# Minibinder variants against an alphaproteobacterial cytochrome c domain-containing protein

The target was a cytochrome c domain-containing protein from Alphaproteobacteria.

Target sequence: MRAVVRTLRRSAQMFAAAAHVLSAPQANAFFHNSPDLERGRKLYDTNCASCHGANLEGQPDWQSAKEDGTYPAPPHDETGHTWHHGDAMLLDYIRRGGQAVLDDMGVDFTSGMPSFGDELTADDIEAVLDYIKSTWPDRIRAAQSDRSRLEAGAP

Starting binder: MSEKELIEFLDKLFEENIEDVLEDLEEIVEEIKKEKLEKGEEAVITIKDFPEAQKKLIKNQIKAVYKERGIELSDEELEEEHKKVFPSYLLPPM

This is the structural model for those sequences.
Amino acid sequence: MRAVVRTLRRSAQMFAAAAHVLSAPQANAFFHNSPDLERGRKLYDTNCASCHGANLEGQPDWQSAKEDGTYPAPPHDETGHTWHHGDAMLLDYIRRGGQAVLDDMGVDFTSGMPSFGDELTADDIEAVLDYIKSTWPDRIRAAQSDRSRLEAGAP
Amino acid sequence: MSEKELIEFLDKLFEENIEDVLEDLEEIVEEIKKEKLEKGEEAVITIKDFPEAQKKLIKNQIKAVYKERGIELSDEELEEEHKKVFPSYLLPPM
């Protein structure tokens, strides 16, 4: 951007100021059009949406057990319970899959959530979670951030 | 009440009283840390503590739902109500 405008030196300085007005949103907040958010959305669409819904709405009757005792994939929007949990658990759940996390927690429950750690990098998994969070109302995102702090006490 | 009704009331309570729910969680976390210290362990929360923390939190919210209706649950009744909703609130995604 600045290199392009530099050939017109006065325009380069004005363009830099205009770039602050015209460029992607300032702060490190989530925005639907940011490169990392778009990468997260694409990763979600590819890896998550078949179960959790393209609109993060989850499966029908997600709060009722199926015949085999597992649960349908829940929503990841604010109507589900994803925001009730902190980042460390959510990231670990995506990386290792539900069963490994439940086993470590000593919870006798069968999860249908697969592991993604062999297919997605840590940065990819964080991008997916960032995308999911970007869809939440501000108050829900703030509450989940507070939950994350409370759960992330020093090891 | 039915599982579905209880979940609906709990979800509403969580959303409408976010700050109170988080304050209750903070108190629960501090209680768990204190118990660990009394056992000579490090006073930190790990993933192994999440089921206990969540169970305590959800039980407190169930009590609040019933208290609003003039009902005080026995410990046994509270445990039964918690079992109804346990999978929905313990872990996402299931």

All structures and outcomes described here were predicted computationally, and none was measured in an experiment.

## The C-terminal tail and the helices before it

The first candidate made three substitutions in the starting binder: I47P, Y89D and M94I. I47, in helix 3, had touched target M105; Y89, in helix 4, target H81 and H84; and the terminal M94, target Y71 and F109. It ranked far worse and could not be placed reliably on the target. A helical proline and the loss of an aromatic ring were both plausible causes. The starting binder remained the template, the design on which each new candidate was built.

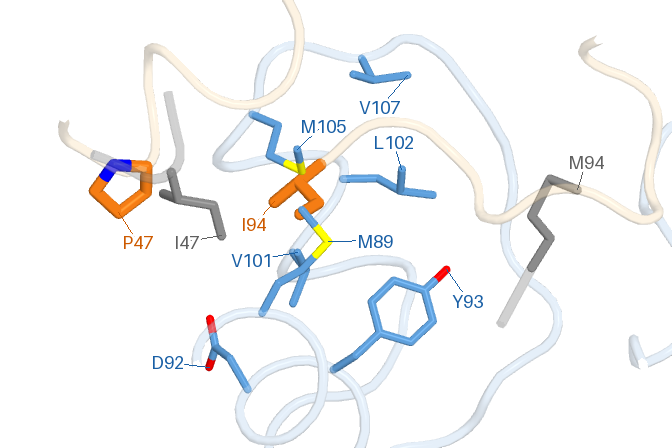
M94I and I47P overlaid on the earlier pose near target Y93 and M105, with old side chains gray, new ones orange and target residues blue. Dashes in these pictures mark polar contacts in a single prediction; the text counts only contacts that most of the models share.

Next came F14P, L90K and L91R. Binder F14, in helix 1, had rested against target H84, binder L90 against target V107, and binder L91 among target M89, Y93, L102 and M105. Predicted binding was sharply reduced, and no dependable binding mode emerged. Proline may have disrupted the helix, or the new charges may have suited that hydrophobic surface poorly.

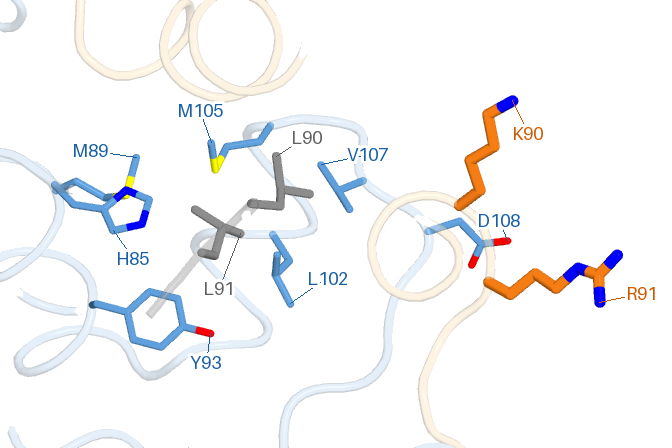
L91R and L90K overlaid on the earlier pose near target M89, Y93, L102 and V107.

P92R changed a residue of the binder's tail loop that lay against target H85. This candidate outperformed the start in silico and became the template. The arginine hydrogen-bonded to the backbone of target W62 and contacted W62, Y71 and F109, while the backbone of binder L91 gained a bond to target Y93. Its length and polar tip probably suited that aromatic cluster in this pose.

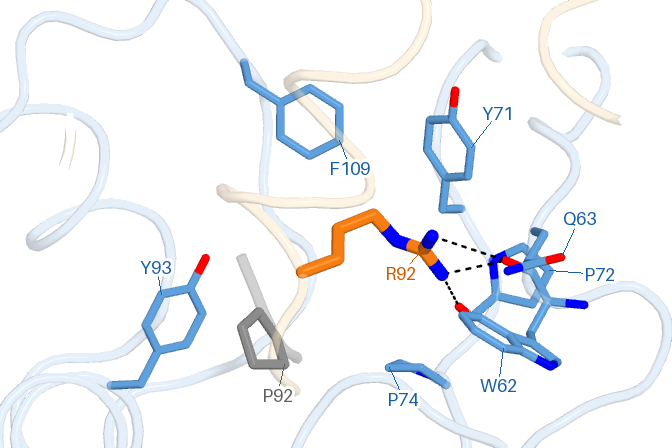
P92R with target W62, Y71 and F109.

D11N, V29L and R92Q were then combined. Binder D11 had hydrogen-bonded to target Q63 and H81, V29 had grazed target L150, and R92 had occupied the aromatic cluster. The result ranked far worse. N11 kept only the H81 bond, and L29 stayed peripheral. Q92 bonded to the backbones of target W62 and P72, but both it and binder P87 lost target F109. The losses at Q63 and F109 may each have mattered.

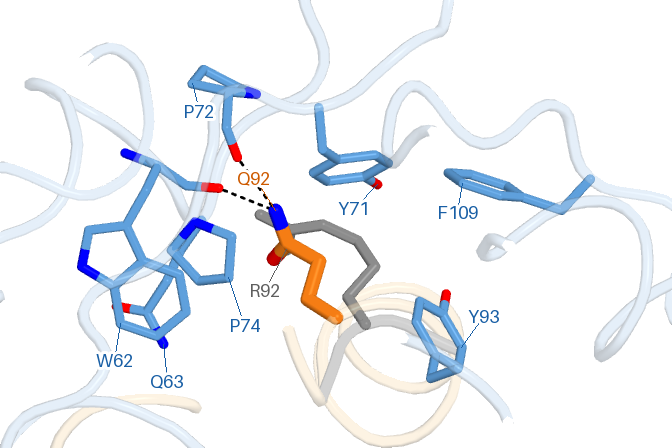
R92Q with target W62, Y71, P72 and F109.

R92M put a nonpolar chain in place of the arginine that reached target W62, Y71 and F109. Predicted binding was reduced. Methionine settled instead among target H76, T82, L90 and Y93, and binder P93 lost its Y93 contact. The methionine may have competed with its neighbor for that site.

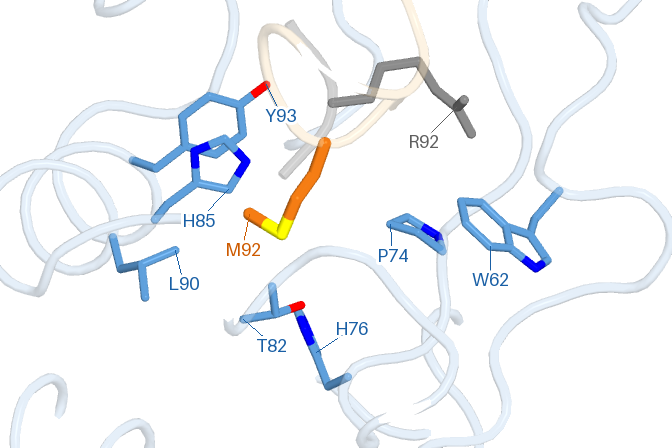
R92M with target W62, H76, T82 and Y93.

## Helix 3 and the loops

In helix 3, F50L replaced a ring that touched target M89 and E151. The candidate ranked about level with the template and was not carried forward. Leucine kept E151 and met target M105 in place of M89, suggesting that a smaller hydrophobic group could serve here.

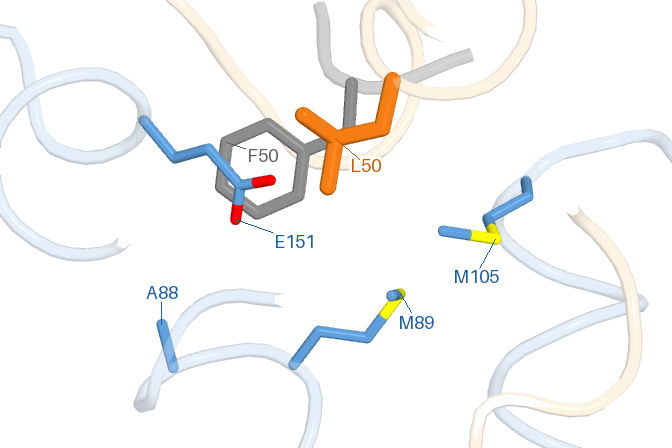
F50L with target M89, M105 and E151.

V44D introduced a charge in the loop before helix 3, where valine had only brushed target G153. Predicted binding was essentially unchanged, so valine stayed. Aspartate made no lasting target contact, and there was probably little to lose at this edge.

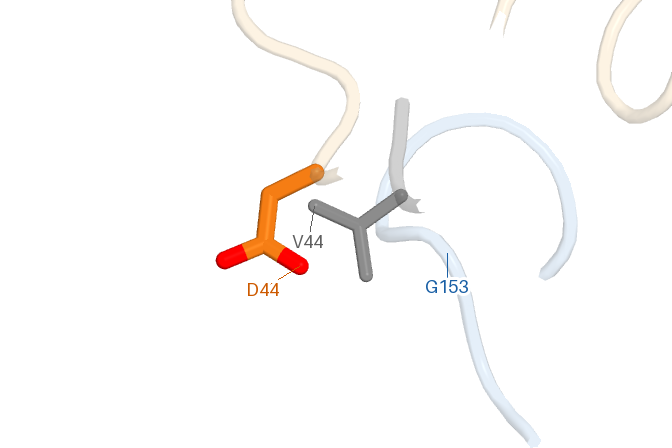
V44D beside target G153.

Back in the tail, P93F replaced a proline nestled among target H85, M89, L90 and Y93, its backbone bonded to target T82. It underperformed in silico. The phenylalanine lay elsewhere, against target W62, Q63 and H81, and binder R92 lost its bond to W62. The ring was probably too large for the proline's site.

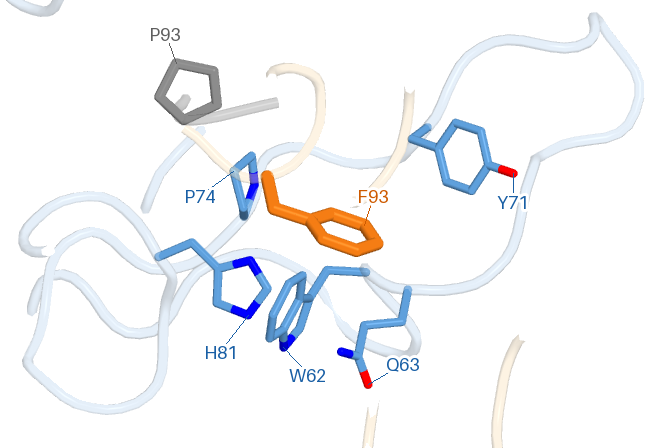
P93F near target W62, Q63 and H81, with the old binder overlaid on the new pose.

## The target's W83 patch and the interface rim

F14V shrank a helix 1 side chain that leaned on target W83 and H84. The ranking hardly moved, and the template kept F14. Valine still reached both residues, so an aromatic ring appeared unnecessary for this contact.

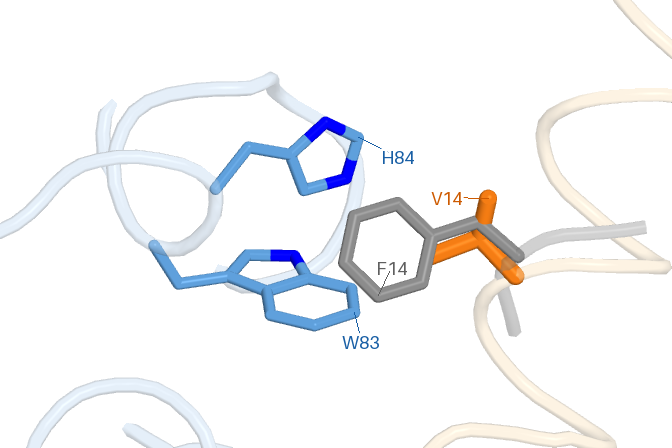
F14V with target W83 and H84.

V44E placed a longer acid at the loop position that skimmed target G153. It left predicted binding about the same and was not retained. Glutamate found no stable partner. Contacts appeared elsewhere, including a salt bridge from binder E27 to target R6, but brought no evident benefit.

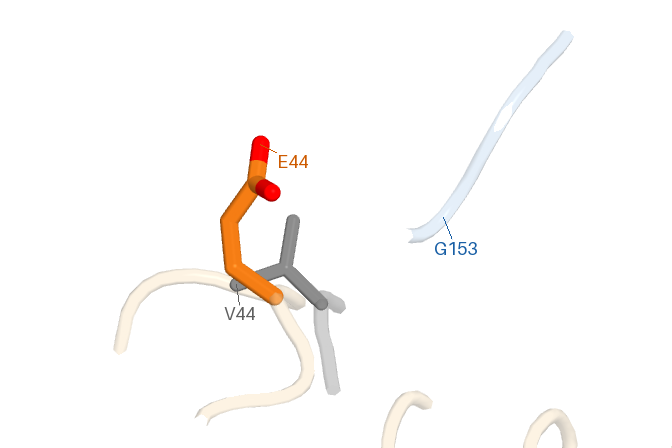
V44E beside target G153.

In helix 2, I18L altered the branching of a side chain touching target W83, R139 and A143. This candidate ranked worse. Leucine reached the same residues, so the contacts did not explain the drop, though a subtle difference in fit was possible.

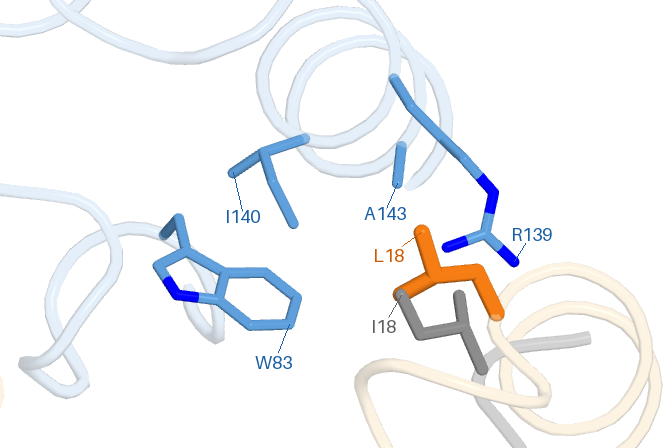
I18L with target W83, R139 and A143.

I18Q put a polar amide in that same spot among target W83, R139 and A143. Predicted binding was reduced. Glutamine lost R139, while binder F14 lost W83 and binder L22 lost A143. Together with the leucine result, this suggested that the patch favored isoleucine's particular shape, beyond hydrophobicity alone.

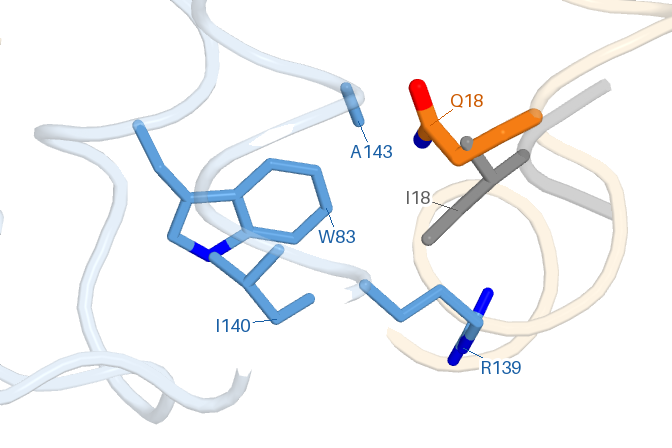
I18Q with target W83, R139 and A143.

## Contacts along the helices and tail

Another candidate carried L90P, L91H and M94I. In the template, binder L90 touched target M105, the L91 backbone bonded to target Y93, and M94 sat among target H76, L90, Y93, I94 and M113. The candidate underperformed by a wide margin in silico. The P90 backbone bonded to target H85, H91 met target L102 and V107 without the Y93 bond, and the new isoleucine reached only target H85 and Y93. The tail seemed less well seated, though no single substitution could be blamed.

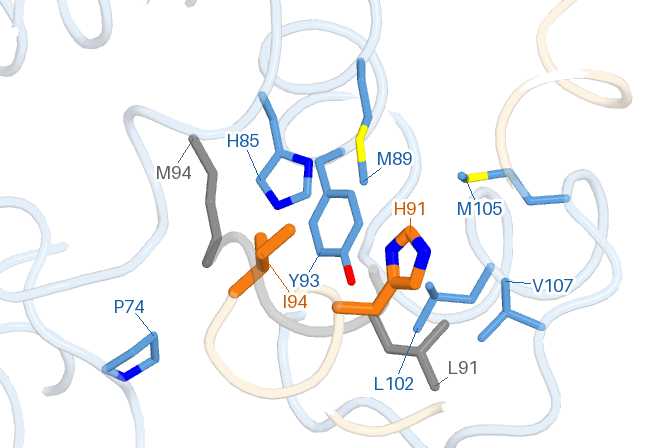
M94I and L91H with target H85, Y93, L102 and V107.

D11M, F14P and L22Q changed the first two helices together. D11 had bonded to target Q63 and H81, F14 had touched target W83 and H84, and L22 had met target A143. Predicted binding was greatly reduced, and the placement was too uncertain to assign contacts. Methionine could not reproduce aspartate's hydrogen bonding, and proline may have distorted helix 1, but F14P was never tested alone.

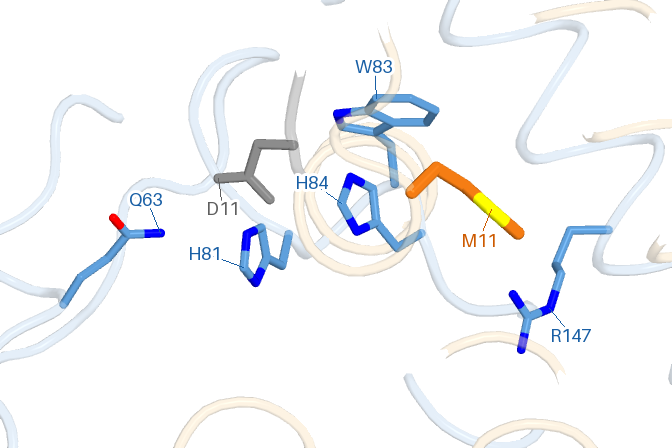
D11M overlaid on the earlier pose near target Q63 and H81.

L57K added a positive charge to helix 3, where leucine had made glancing contact with target R147. It ranked worse than the template. Lysine ended up close to that arginine, making repulsion a likely cause. Binder D11 also lost its packing against target H81.

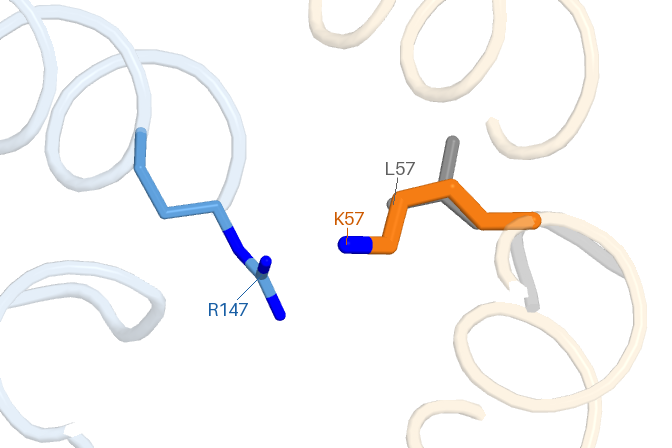
L57K beside target R147.

P51F and S88N were combined with R92P, which restored the starting proline. Binder P51 had touched target M105, the S88 backbone had bonded to target H81, and R92 had engaged target W62, Y71 and F109. Predicted binding was greatly improved, and this candidate became the template.

The binder shifted on the target. F51 covered target M105 and V107, N88 kept the H81 bond and added hydrogen bonds to the side chain and backbone of target Q63, and P92 lay against target M89 and Y93. Binder K33 also bonded to the backbone of target G153, although some contacts disappeared, including that of binder F14 with target W83. A larger hydrophobic face at position 51 and a longer polar reach at 88 may both have helped, in a pose that no longer needed arginine. Their separate contributions remained unknown.

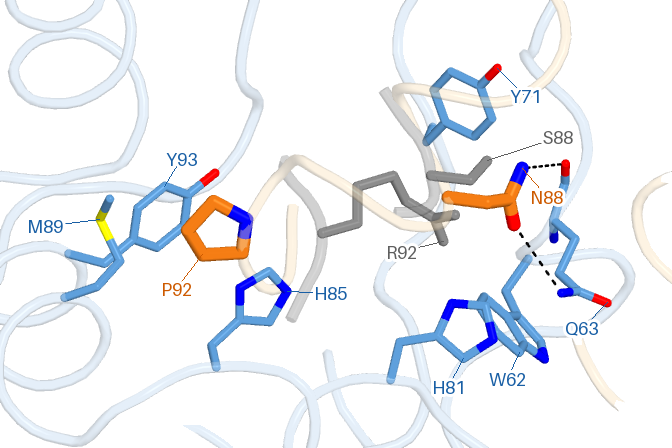
R92P and S88N near target Q63, H81, M89 and Y93, with the old binder overlaid on the new pose.

On this template came E19D, P87I and Y89E. E19 had formed a salt bridge with target R10, P87 had rested on target Y71 and F109, and Y89 on target H81 and H84. The combination underperformed in silico. I87 kept proline's partners, but D19 had no persistent contact and E89 only grazed target Q63, H81 and H84. The shorter acid and the missing ring were the likeliest liabilities.

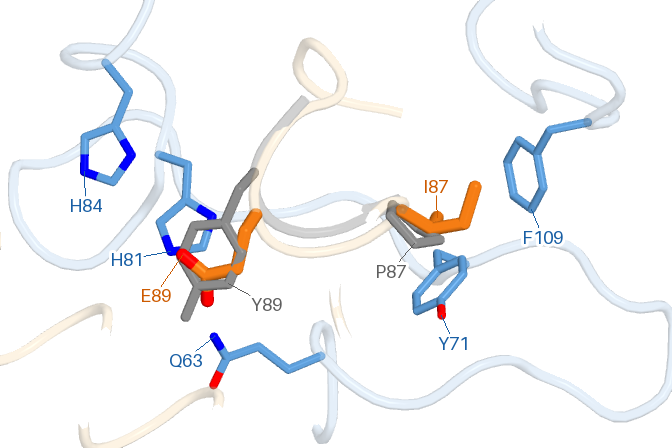
Y89E and P87I with target Y71, H81, H84 and F109.

I7N, D20G and A64Y fell in three different helices. I7 had lightly touched target Q63, D20 had contacted target R6 and formed a salt bridge with target R10, and A64 had sat against target V4. This candidate ranked worse. N7 remained marginal, neither G20 nor Y64 held a target contact, and binder N88 lost a bond to Q63. Glycine removed a charge pair and may have loosened helix 2, while tyrosine may have been too bulky for alanine's place.

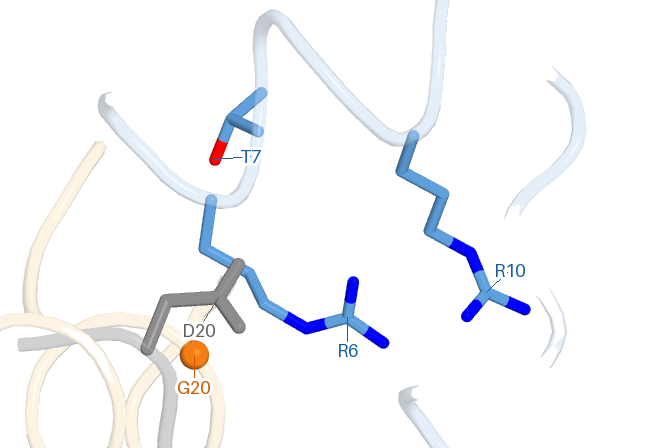
D20G with target R6, T7 and R10.

## The whole interface

The best-ranked design was the candidate made with P51F, S88N and R92P. It differed from the start only by P51F and S88N, yet ranked far better, with a confidently predicted interface.

Final binder: MSEKELIEFLDKLFEENIEDVLEDLEEIVEEIKKEKLEKGEEAVITIKDFFEAQKKLIKNQIKAVYKERGIELSDEELEEEHKKVFPNYLLPPM

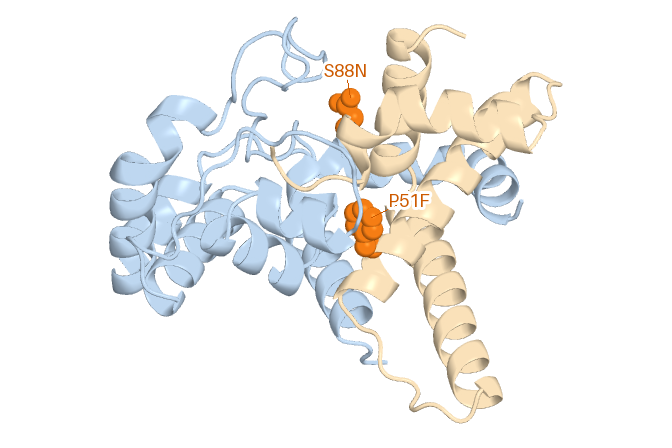
The final complex, with the target pale blue, the binder pale orange and side chains that differ from the start as orange spheres.

The predictions favored a closely fitted helix 4 and tail. This meant an amide at binder position 88 for target Q63, a ring at 89 for target H81 and H84, and a compact proline at 93 near target H76 and T82. Nonpolar binder residues P87, L91, P92 and M94 covered the surface formed by target Y71, M89, Y93, L102 and F109, and binder I47 and F51 extended that coverage over target M105.

In the first two helices, the favored design kept D11 bonded to target Q63 and H81, isoleucine at 18 against target W83 and A143, and acids at 19, 20, 23, 24 and 27 facing target R6 and R10. Binder positions 14 and 50 tolerated smaller hydrophobic residues, and 44 tolerated acids.

Single substitutions argued against leucine or glutamine at binder position 18, lysine near target R147, methionine at 92 and phenylalanine at 93. Less certainly, because these changes came in groups, the predictions also disfavored new prolines in helices, charges at binder positions 89 to 91, and shortening or removing the acids that met target R10.